Substitutions in a minibinder against benzil reductase

The target is benzil reductase from Selenomonas.

Target sequence: MQHVILTGISRGLGKALFENLVSREDTHLIGMGRTFSKELEKSQVSLVACNLSDTENLPVLKNLVPKGGDVVFINNAGTVEPIGAVGGLSVDKLRYAAAVNYISPMLLCNQLIALCKENGRKLRIVNISSGAAHYPIPGWAAYCSSKAAFKMFLDVVAEQEKTDSMVEVVHVDPGIMDTGMQEQIRAADAAGFPRLAEFQAYKTAGKLRTPEETAQQIIRDYIP

Starting minibinder sequence: MARRRRTPEEKEERRRSMRTAARRLLRLKEEGADPLAWEFAQEYLDQLEDEEENGPAYDPDDPEEVEEHRRMKEFLRRLIEALRE

The two are predicted to dock like this:
């Protein structure tokens, strides 16, 4: 029995992941979100109300994850706001974006790493990343910076854990169908700062994926 | 929870944010950065739909804000379809 913790389950990729995982007999799915539809509430999975903007009141995950078995954390929740030029952005929305996209995911990962290492359990962190983590886009300073910050946090975790194989980190850029192309983007990033031209090259090389196609690939590749 | 009345400044800020997003997304598509435009359009559409269930960031009793929200969702859906082609 593996335990899968998934944030942002109400729409898009998170909903697609939830729907593909909810019926698996070998998987205990823990869905985290602010509220849940009636269809989700009728499912026989663990649903945890969680406001990721409230960094001081996150769930205590050792009380929610049953003992025994390996753990997968899929970090999918996020916000693209605030949108606009730096200098005119709402302070409250800037704090909200940092909390949802960076601080709360970091705090949850810190709990899970501690829990899994204390109990000899493998942990795989699947981070739903973005091209914005690698490329500055005017109008999206908060989104770009918060995605880049969390990616860097996880890259340090990956470096820390590289010889032990108990904690694994993977980054998935939604919409890209080929994991080989995702590794090429990662390699360009590791060698330096990727540029807009590198993303333009993907326009002709790969097919953009729906949330459903992306969910199926993530499950096939990381949640066998 | 008590519903808070939105100020004219907050309504204008949201309107400006939607315009900025639309312009930048179209620019990304024109520059051939379709994967970035795809990611942002999908995430923004998901966020706008989530607002309908989790408390809208717009005033549901203001017909202009309701229509602006609807038009932005339609723009994002059309852009997503165009990017798949």
């Amino acid at each position: 029995m593996q335990h899968v913790i998934l944030t942002g389950i109400s729409r898009g990729l998170g909903k697609a992941l939830f729907e593909n995982l909810v019926s698996r007999e070998d998987t205990h799915l823990i869905g985290m979100g602010r509220t849940f539809s009636k269809e989700l509430e009728k499912s026989q999975v663990s649903l945890v109300a969680c406001n990721l903007s409230d960094t001081e009141n996150l769930p205590v995950l050792k009380n929610l994850v049953p003992k025994g078995g390996d753990v997968v954390f899929i970090n999918n929740a996020g916000t693209v706001e605030p949108i606009g030029a730096v200098g005119g952005l709402s302070v409250d929305k800037l704090r909200y974006a940092a909390a949802v996209n960076y601080i709360s995911p970091m705090l949850l990962c810190n709990q899970l790493i501690a829990l899994c290492k204390e109990n000899g359990r493998k942990l795989r962190i699947v981070n739903i990343s973005s091209g914005a983590a690698h490329y500055p886009i005017p109008g999206w300073a908060a989104y770009c910076s918060s995605k880049a910050a969390f990616k860097m946090f996880l890259d340090v975790v990956a470096e820390q854990e590289k010889t032990d194989s108990m904690v694994e980190v993977v980054h998935v850029d939604p919409g890209i169908m080929d994991t080989g192309m995702q590794e090429q983007i990662r390699a360009a990033d590791a060698a330096g700062f990727p540029r807009l031209a590198e993303f333009q090259a993907y326009k002709t090389a790969g097919k953009l994926r729906t949330p459903e196609e992306t969910a199926q690939q993530i499950i096939r590749d990381y949640i066998p | 929870m008590a519903r808070r009345r939105r100020t004219p400044e907050e309504k204008e800020e949201r309107r400006r944010s939607m315009r900025t997003a639309a312009r930048r997304l179209l620019r990304l598509k024109e520059e051939g950065a379709d994967p970035l435009a795809w990611e942002f359009a999908q995430e923004y559409l998901d966020q706008l739909e989530d607002e309908e269930e989790n408390g809208p960031a717009y005033d549901p009793d203001d017909p202009e804000e309701v229509e602006e929200h609807r038009r932005m969702k339609e723009f994002l859906r059309r852009l997503i379809e165009a990017l798949r082609e």

No experiment stands behind the structures or binding outcomes that follow; all are computed predictions.

With F40S introduced, the predicted affinity of the binder for the target falls. Phe40, in the binder's second helix, lies against the target's Ala132, Ile137, Trp140 and Tyr143. Serine is probably too small and polar to cover this hydrophobic patch, and the variant cannot be placed reliably on the target. Phe40 stays.

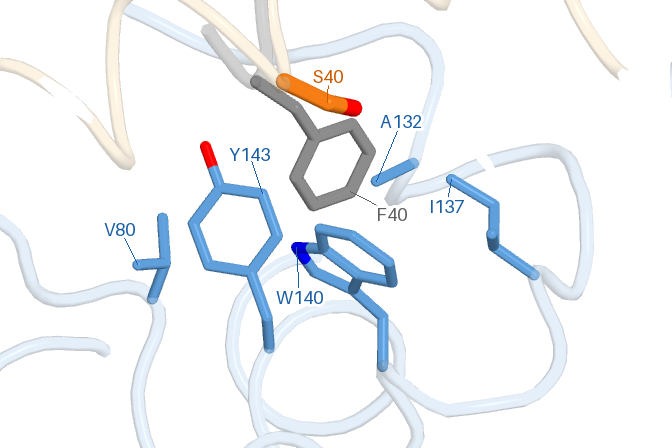
F40S near target Val80, Ala132, Ile137, Trp140 and Tyr143, with the old side chain gray, the new one orange and the target's residues blue. Each close-up shows one of several predicted models, with close polar atoms joined by dashes; some don't hold up in repeat predictions, and the text doesn't count them.

With E13R/L36K, the modelled affinity drops sharply. Binder Glu13, in the first helix, only grazes target Ser90 and Lys93, whereas Leu36, in the second, nestles against target Gly131, Tyr135, Ile137 and Phe199. No dependable complex emerges. A charge in that nonpolar setting is a plausible cause, but this design cannot separate the two substitutions, and neither is kept.

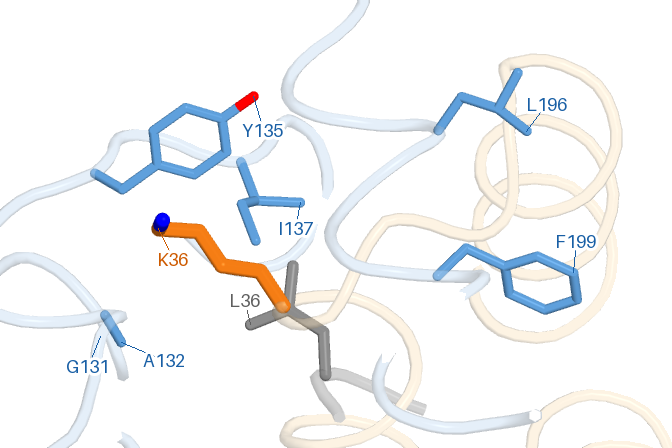
L36K with target Gly131, Ala132, Tyr135, Ile137, Leu196 and Phe199.

In the presence of E13P, predicted binding appears unaffected. Proline makes no lasting contact with the target, and some packing shifts elsewhere. Proline usually disturbs a helix, so its tolerance here suggests that this spot matters little to the interface. The starting design remains the best so far.

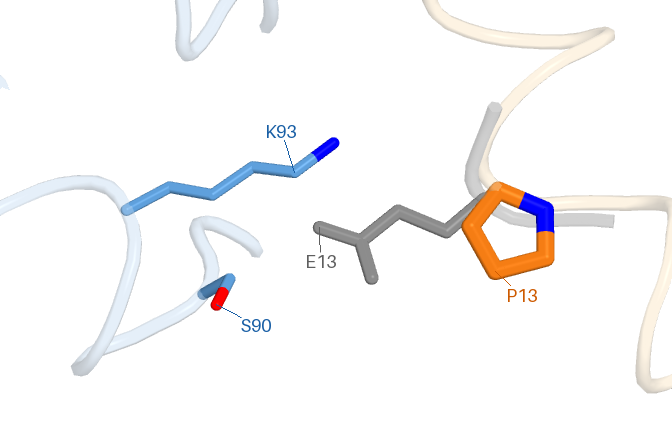
E13P beside target Ser90 and Lys93.

The design carrying L25W/E53Y is predicted to bind far more weakly than the best design so far. Leu25, in the binder's first helix, rests on target Trp140, and Glu53, in the second, forms a salt bridge with target Arg11. The variant has no well-defined binding position. Tryptophan may crowd the first site, and tyrosine removes the charge at the second, but either or both could be responsible. Both are discarded.

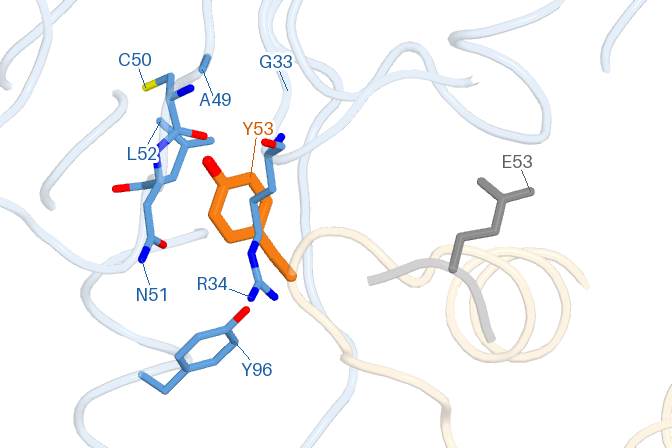
E53Y, laid onto the earlier design's pose, with target Gly33, Arg34, Ala49, Cys50, Asn51, Leu52 and Tyr96.

With E31Q introduced, the computed affinity holds steady. Binder Glu31, in the first helix, hydrogen-bonds to target Gln200 through its backbone, and glutamine preserves that bond. The negative charge therefore seems dispensable, although removing it gains nothing and Glu31 stays.

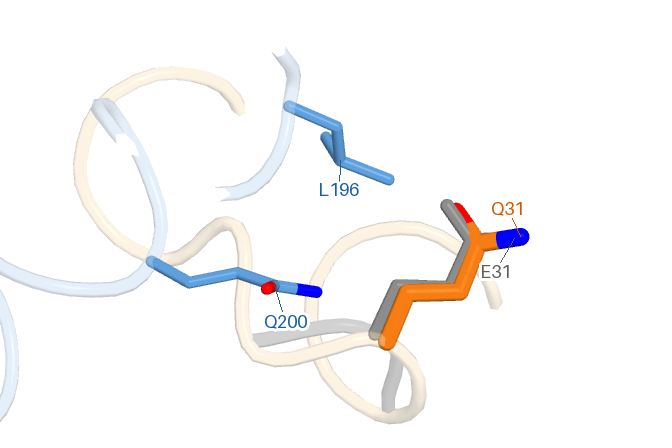
E31Q next to target Leu196 and Gln200.

With E39K, the predicted affinity falls. Glu39, in the binder's second helix, hydrogen-bonds to target Ser130 and the backbone of Gly131, and touches Pro174. It also sits near the target's negative Asp173, which makes lysine look attractive, yet the variant finds no convincing fit. Lysine cannot accept hydrogen bonds as glutamate does, and those bonds probably outweigh the repulsion. Glu39 is retained.

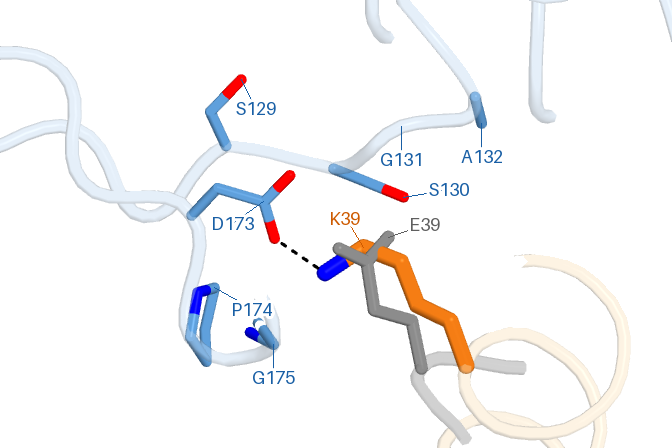
E39K among target Ser129, Ser130, Gly131, Ala132, Asp173, Pro174 and Gly175.

In the presence of Q47L, modelled binding appears unchanged. Gln47, in the binder's second helix, hydrogen-bonds to target Thr79 and the backbone of Val80, and leans on Glu81. Leucine keeps only the packing against Glu81. The lost bonds may be worth little, or may be offset by changes elsewhere, such as a new salt bridge from binder Glu13 to target Lys93. The substitution is not adopted.

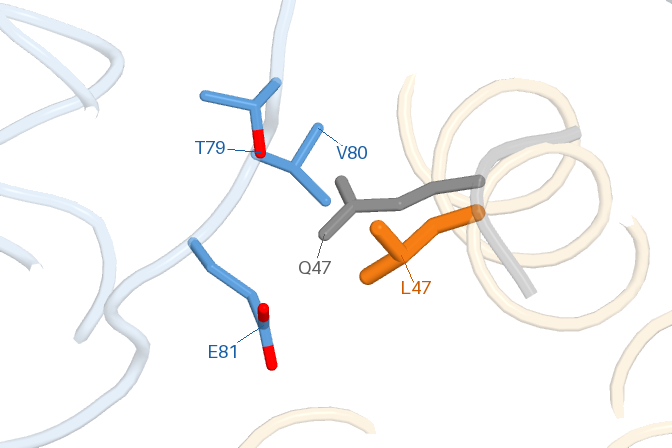
Q47L against target Thr79, Val80 and Glu81.

Carrying L36Q, the binder is predicted to fall far short of the best design so far. Leucine's packing against target Gly131, Tyr135, Ile137 and Phe199 gives way to an uncertain complex. Here position 36 changes alone, and even an uncharged polar residue is costly, which suggests a need for a hydrophobic side chain. That would also suffice to explain E13R/L36K. Leu36 stays.

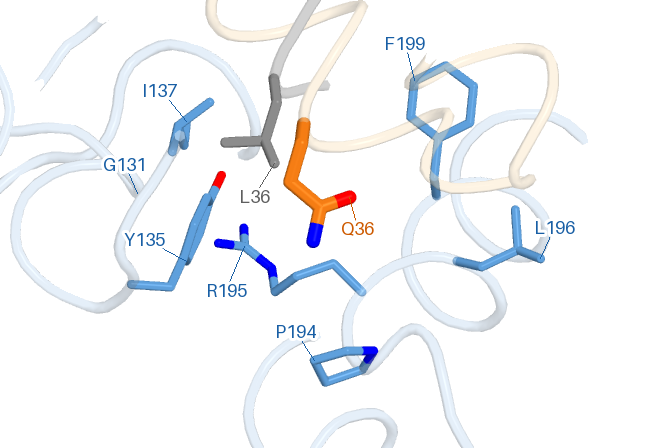
L36Q with target Gly131, Tyr135, Ile137, Pro194, Arg195, Leu196 and Phe199.

With E31Y introduced, the expected affinity declines. Tyrosine reaches target Phe193, but the backbone hydrogen bond to target Gln200 disappears, as does packing between binder Ala21 and target Trp140. Since glutamine is tolerated here, the likely problem is the bulky ring shifting the helix rather than the missing charge. Tyrosine is set aside.

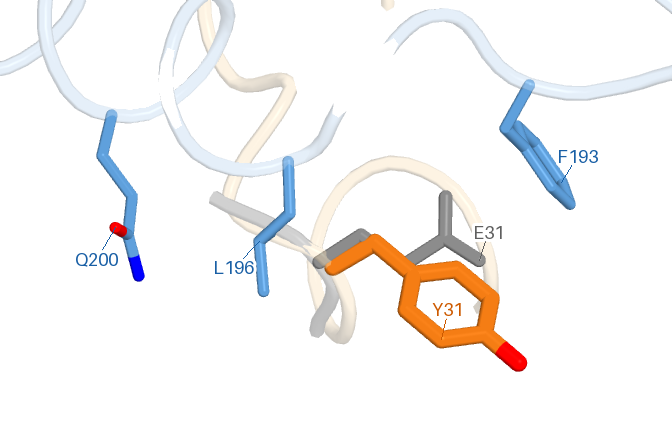
E31Y near target Phe193, Leu196 and Gln200.

With A21I, the computed affinity falls. Ala21, in the binder's first helix, fits against target Ile83 and Trp140, while isoleucine touches only Ile83. Despite some new contacts elsewhere, binder Thr20 and Tyr44 both lose their hold on Ile83. The branched side chain seems too large for this close approach, so Ala21 stays.

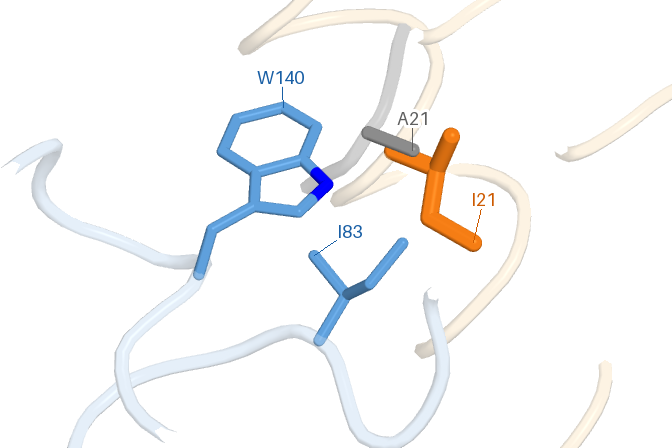
A21I beside target Ile83 and Trp140.

In the presence of E13D, predicted binding appears much the same. Aspartate turns a glancing contact into a salt bridge with target Lys93. Salt bridges at an exposed edge compete with water and often add little, which would fit the equally neutral result with proline. The starting design is still the best so far.

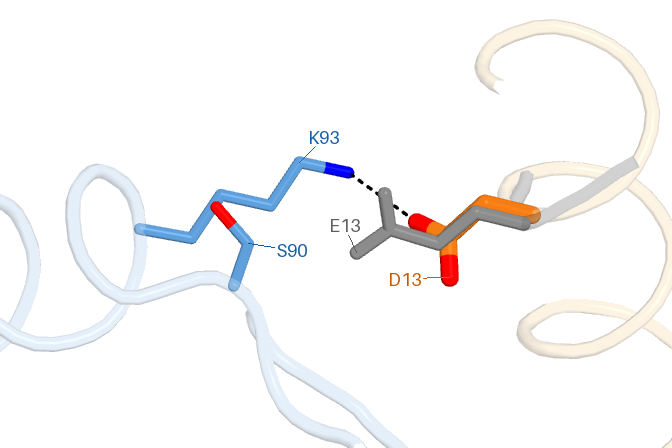
E13D with target Ser90 and Lys93.

The design carrying F40M is predicted to outperform the best design so far. Methionine gives up the contact with target Ala132 but still covers Ile137, Trp140 and Tyr143. Elsewhere, binder Glu31 gains packing on target Leu196, while Leu36 loses target Phe199 and Gln42 loses target Pro211. Taken with the serine result, this suggests that the patch needs a sizeable nonpolar group, and that a flexible one fits better than a rigid ring. F40M is carried forward.

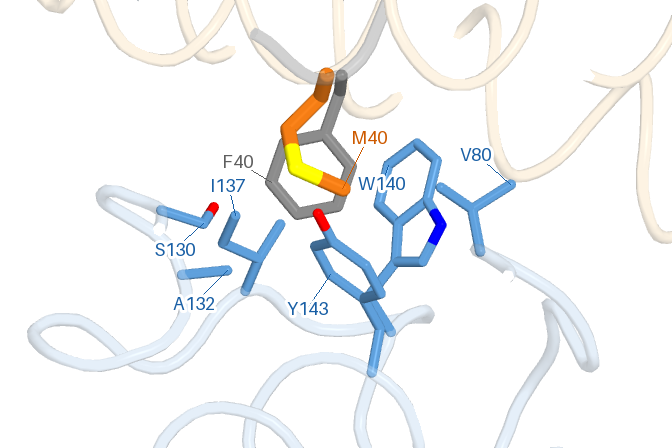
F40M among target Val80, Ser130, Ala132, Ile137, Trp140 and Tyr143.

With R24Q introduced, the predicted affinity rises. In the best design so far, Arg24 of the binder's first helix lies across target Ile137, Pro138 and Trp140. Glutamine touches only Pro138, and binder Leu28 now reaches Ile137. A shorter, neutral side chain may spare the cost of holding a charge against this nonpolar loop and leave room for the leucine. R24Q joins F40M.

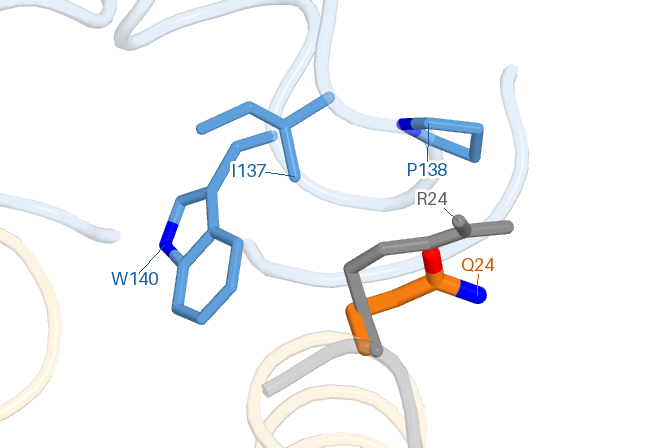
R24Q next to target Ile137, Pro138 and Trp140.

With R23E/Q47N, the modelled affinity stays where it was. Position 23, in the binder's first helix, has no persistent target contact with either charge. Asn47 trades glutamine's contacts with target Thr79 for a hydrogen bond to the backbone of Gly78, keeping the one to Val80. Further along, binder Asn54 meets target Arg34, and binder Asp50 loses a hydrogen bond to target Ser10. The pair is not kept.

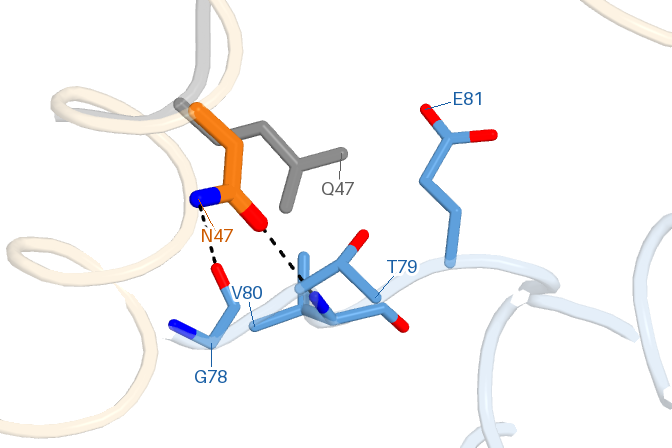
Q47N, from the R23E/Q47N design, with target Gly78, Thr79, Val80 and Glu81.

In the presence of Q47N alone, computed binding appears unaffected. Asparagine again bonds to the backbone of target Gly78 and Val80, apparently an even exchange for glutamine's contacts. The comparison also implies that R23E has little effect of its own. F40M/R24Q remains the best design so far.

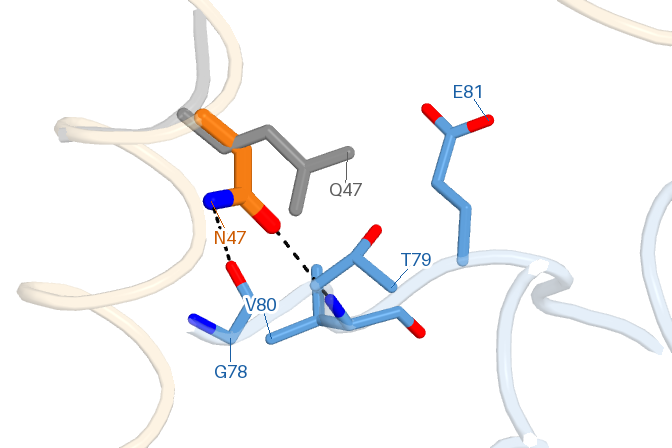
Q47N alone beside target Gly78, Thr79, Val80 and Glu81.

Carrying Q24F, the binder is predicted to do much worse than the best design so far. Where glutamine touches just target Pro138, phenylalanine spreads over Ile83, Ile137, Gly139 and Trp140. However, binder Ala21 loses its packing on Ile83 and Trp140, and binder Ser17 loses its hydrogen bond to the Ile83 backbone. The ring probably wedges the first helix out of place, consistent with glutamine also being favored over the longer arginine. Gln24 stays.

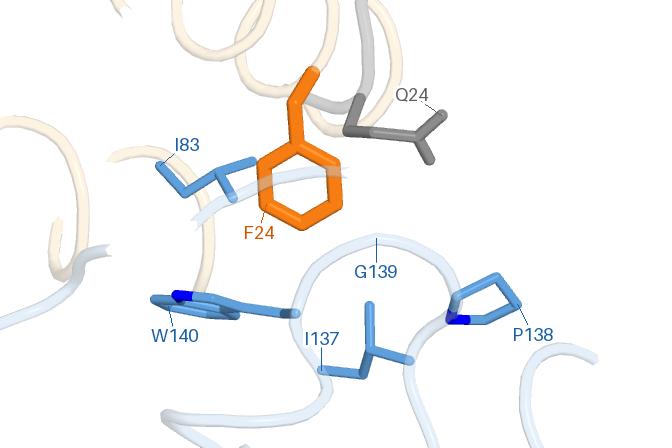
Q24F among target Ile83, Ile137, Pro138, Gly139 and Trp140.

With Q42L/Q47N introduced, the predicted affinity rises. Leu42, in the binder's second helix, packs against target Pro211 as glutamine can, but offers a wholly nonpolar surface to the proline ring. Asn47 now rests on target Val80 and Glu81 and hydrogen-bonds to the latter. Binder Trp38 regains a hydrogen bond to the backbone of target Arg209, and binder Asp50 forms a salt bridge with target Arg11. Because Q47N alone is neutral, Leu42 is the likelier source of the gain, though it may depend on the pairing. Both are kept.

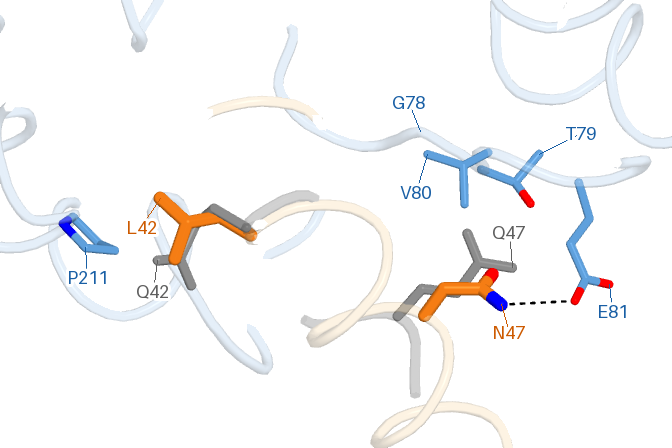
Q42L/Q47N with target Gly78, Thr79, Val80, Glu81 and Pro211.

The best design overall carries R24Q/F40M/Q42L/Q47N and is predicted to bind far better than the starting design, with a confidently modelled interface.

Final sequence: MARRRRTPEEKEERRRSMRTAARQLLRLKEEGADPLAWEMALEYLDNLEDEEENGPAYDPDDPEEVEEHRRMKEFLRRLIEALRE

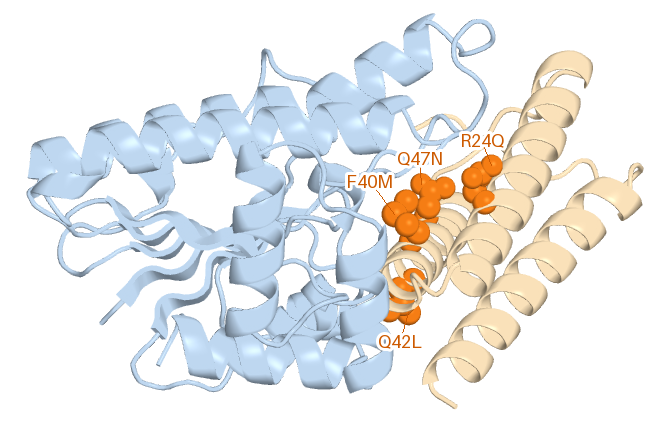
The whole final complex, with the target pale blue, the binder pale orange and the side chains that differ from the start as orange spheres.

Against this target, the predictions favor a hydrophobic core on the binder's second helix: leucine at 36 against target Tyr135 and Ile137, methionine at 40 against Ile137, Trp140 and Tyr143, and probably leucine at 42 against Pro211. Beside that core, they favor glutamate at 39 to hydrogen-bond with target Ser130 and Gly131. On the first helix they favor modest size, with alanine at 21 against target Ile83 and Trp140, glutamine at 24 against Pro138, and glutamate or glutamine at 31 near Gln200. Binder Leu25 on target Trp140 and Glu53 on target Arg11 are sensible to keep, though they are tested only together, while positions 13, 23 and 47 tolerate change. The choices to avoid are polar side chains at 36 or 40, lysine at 39, and bulky residues at 21, 24 or 31, where extra size appears to cost the neighbors their fit.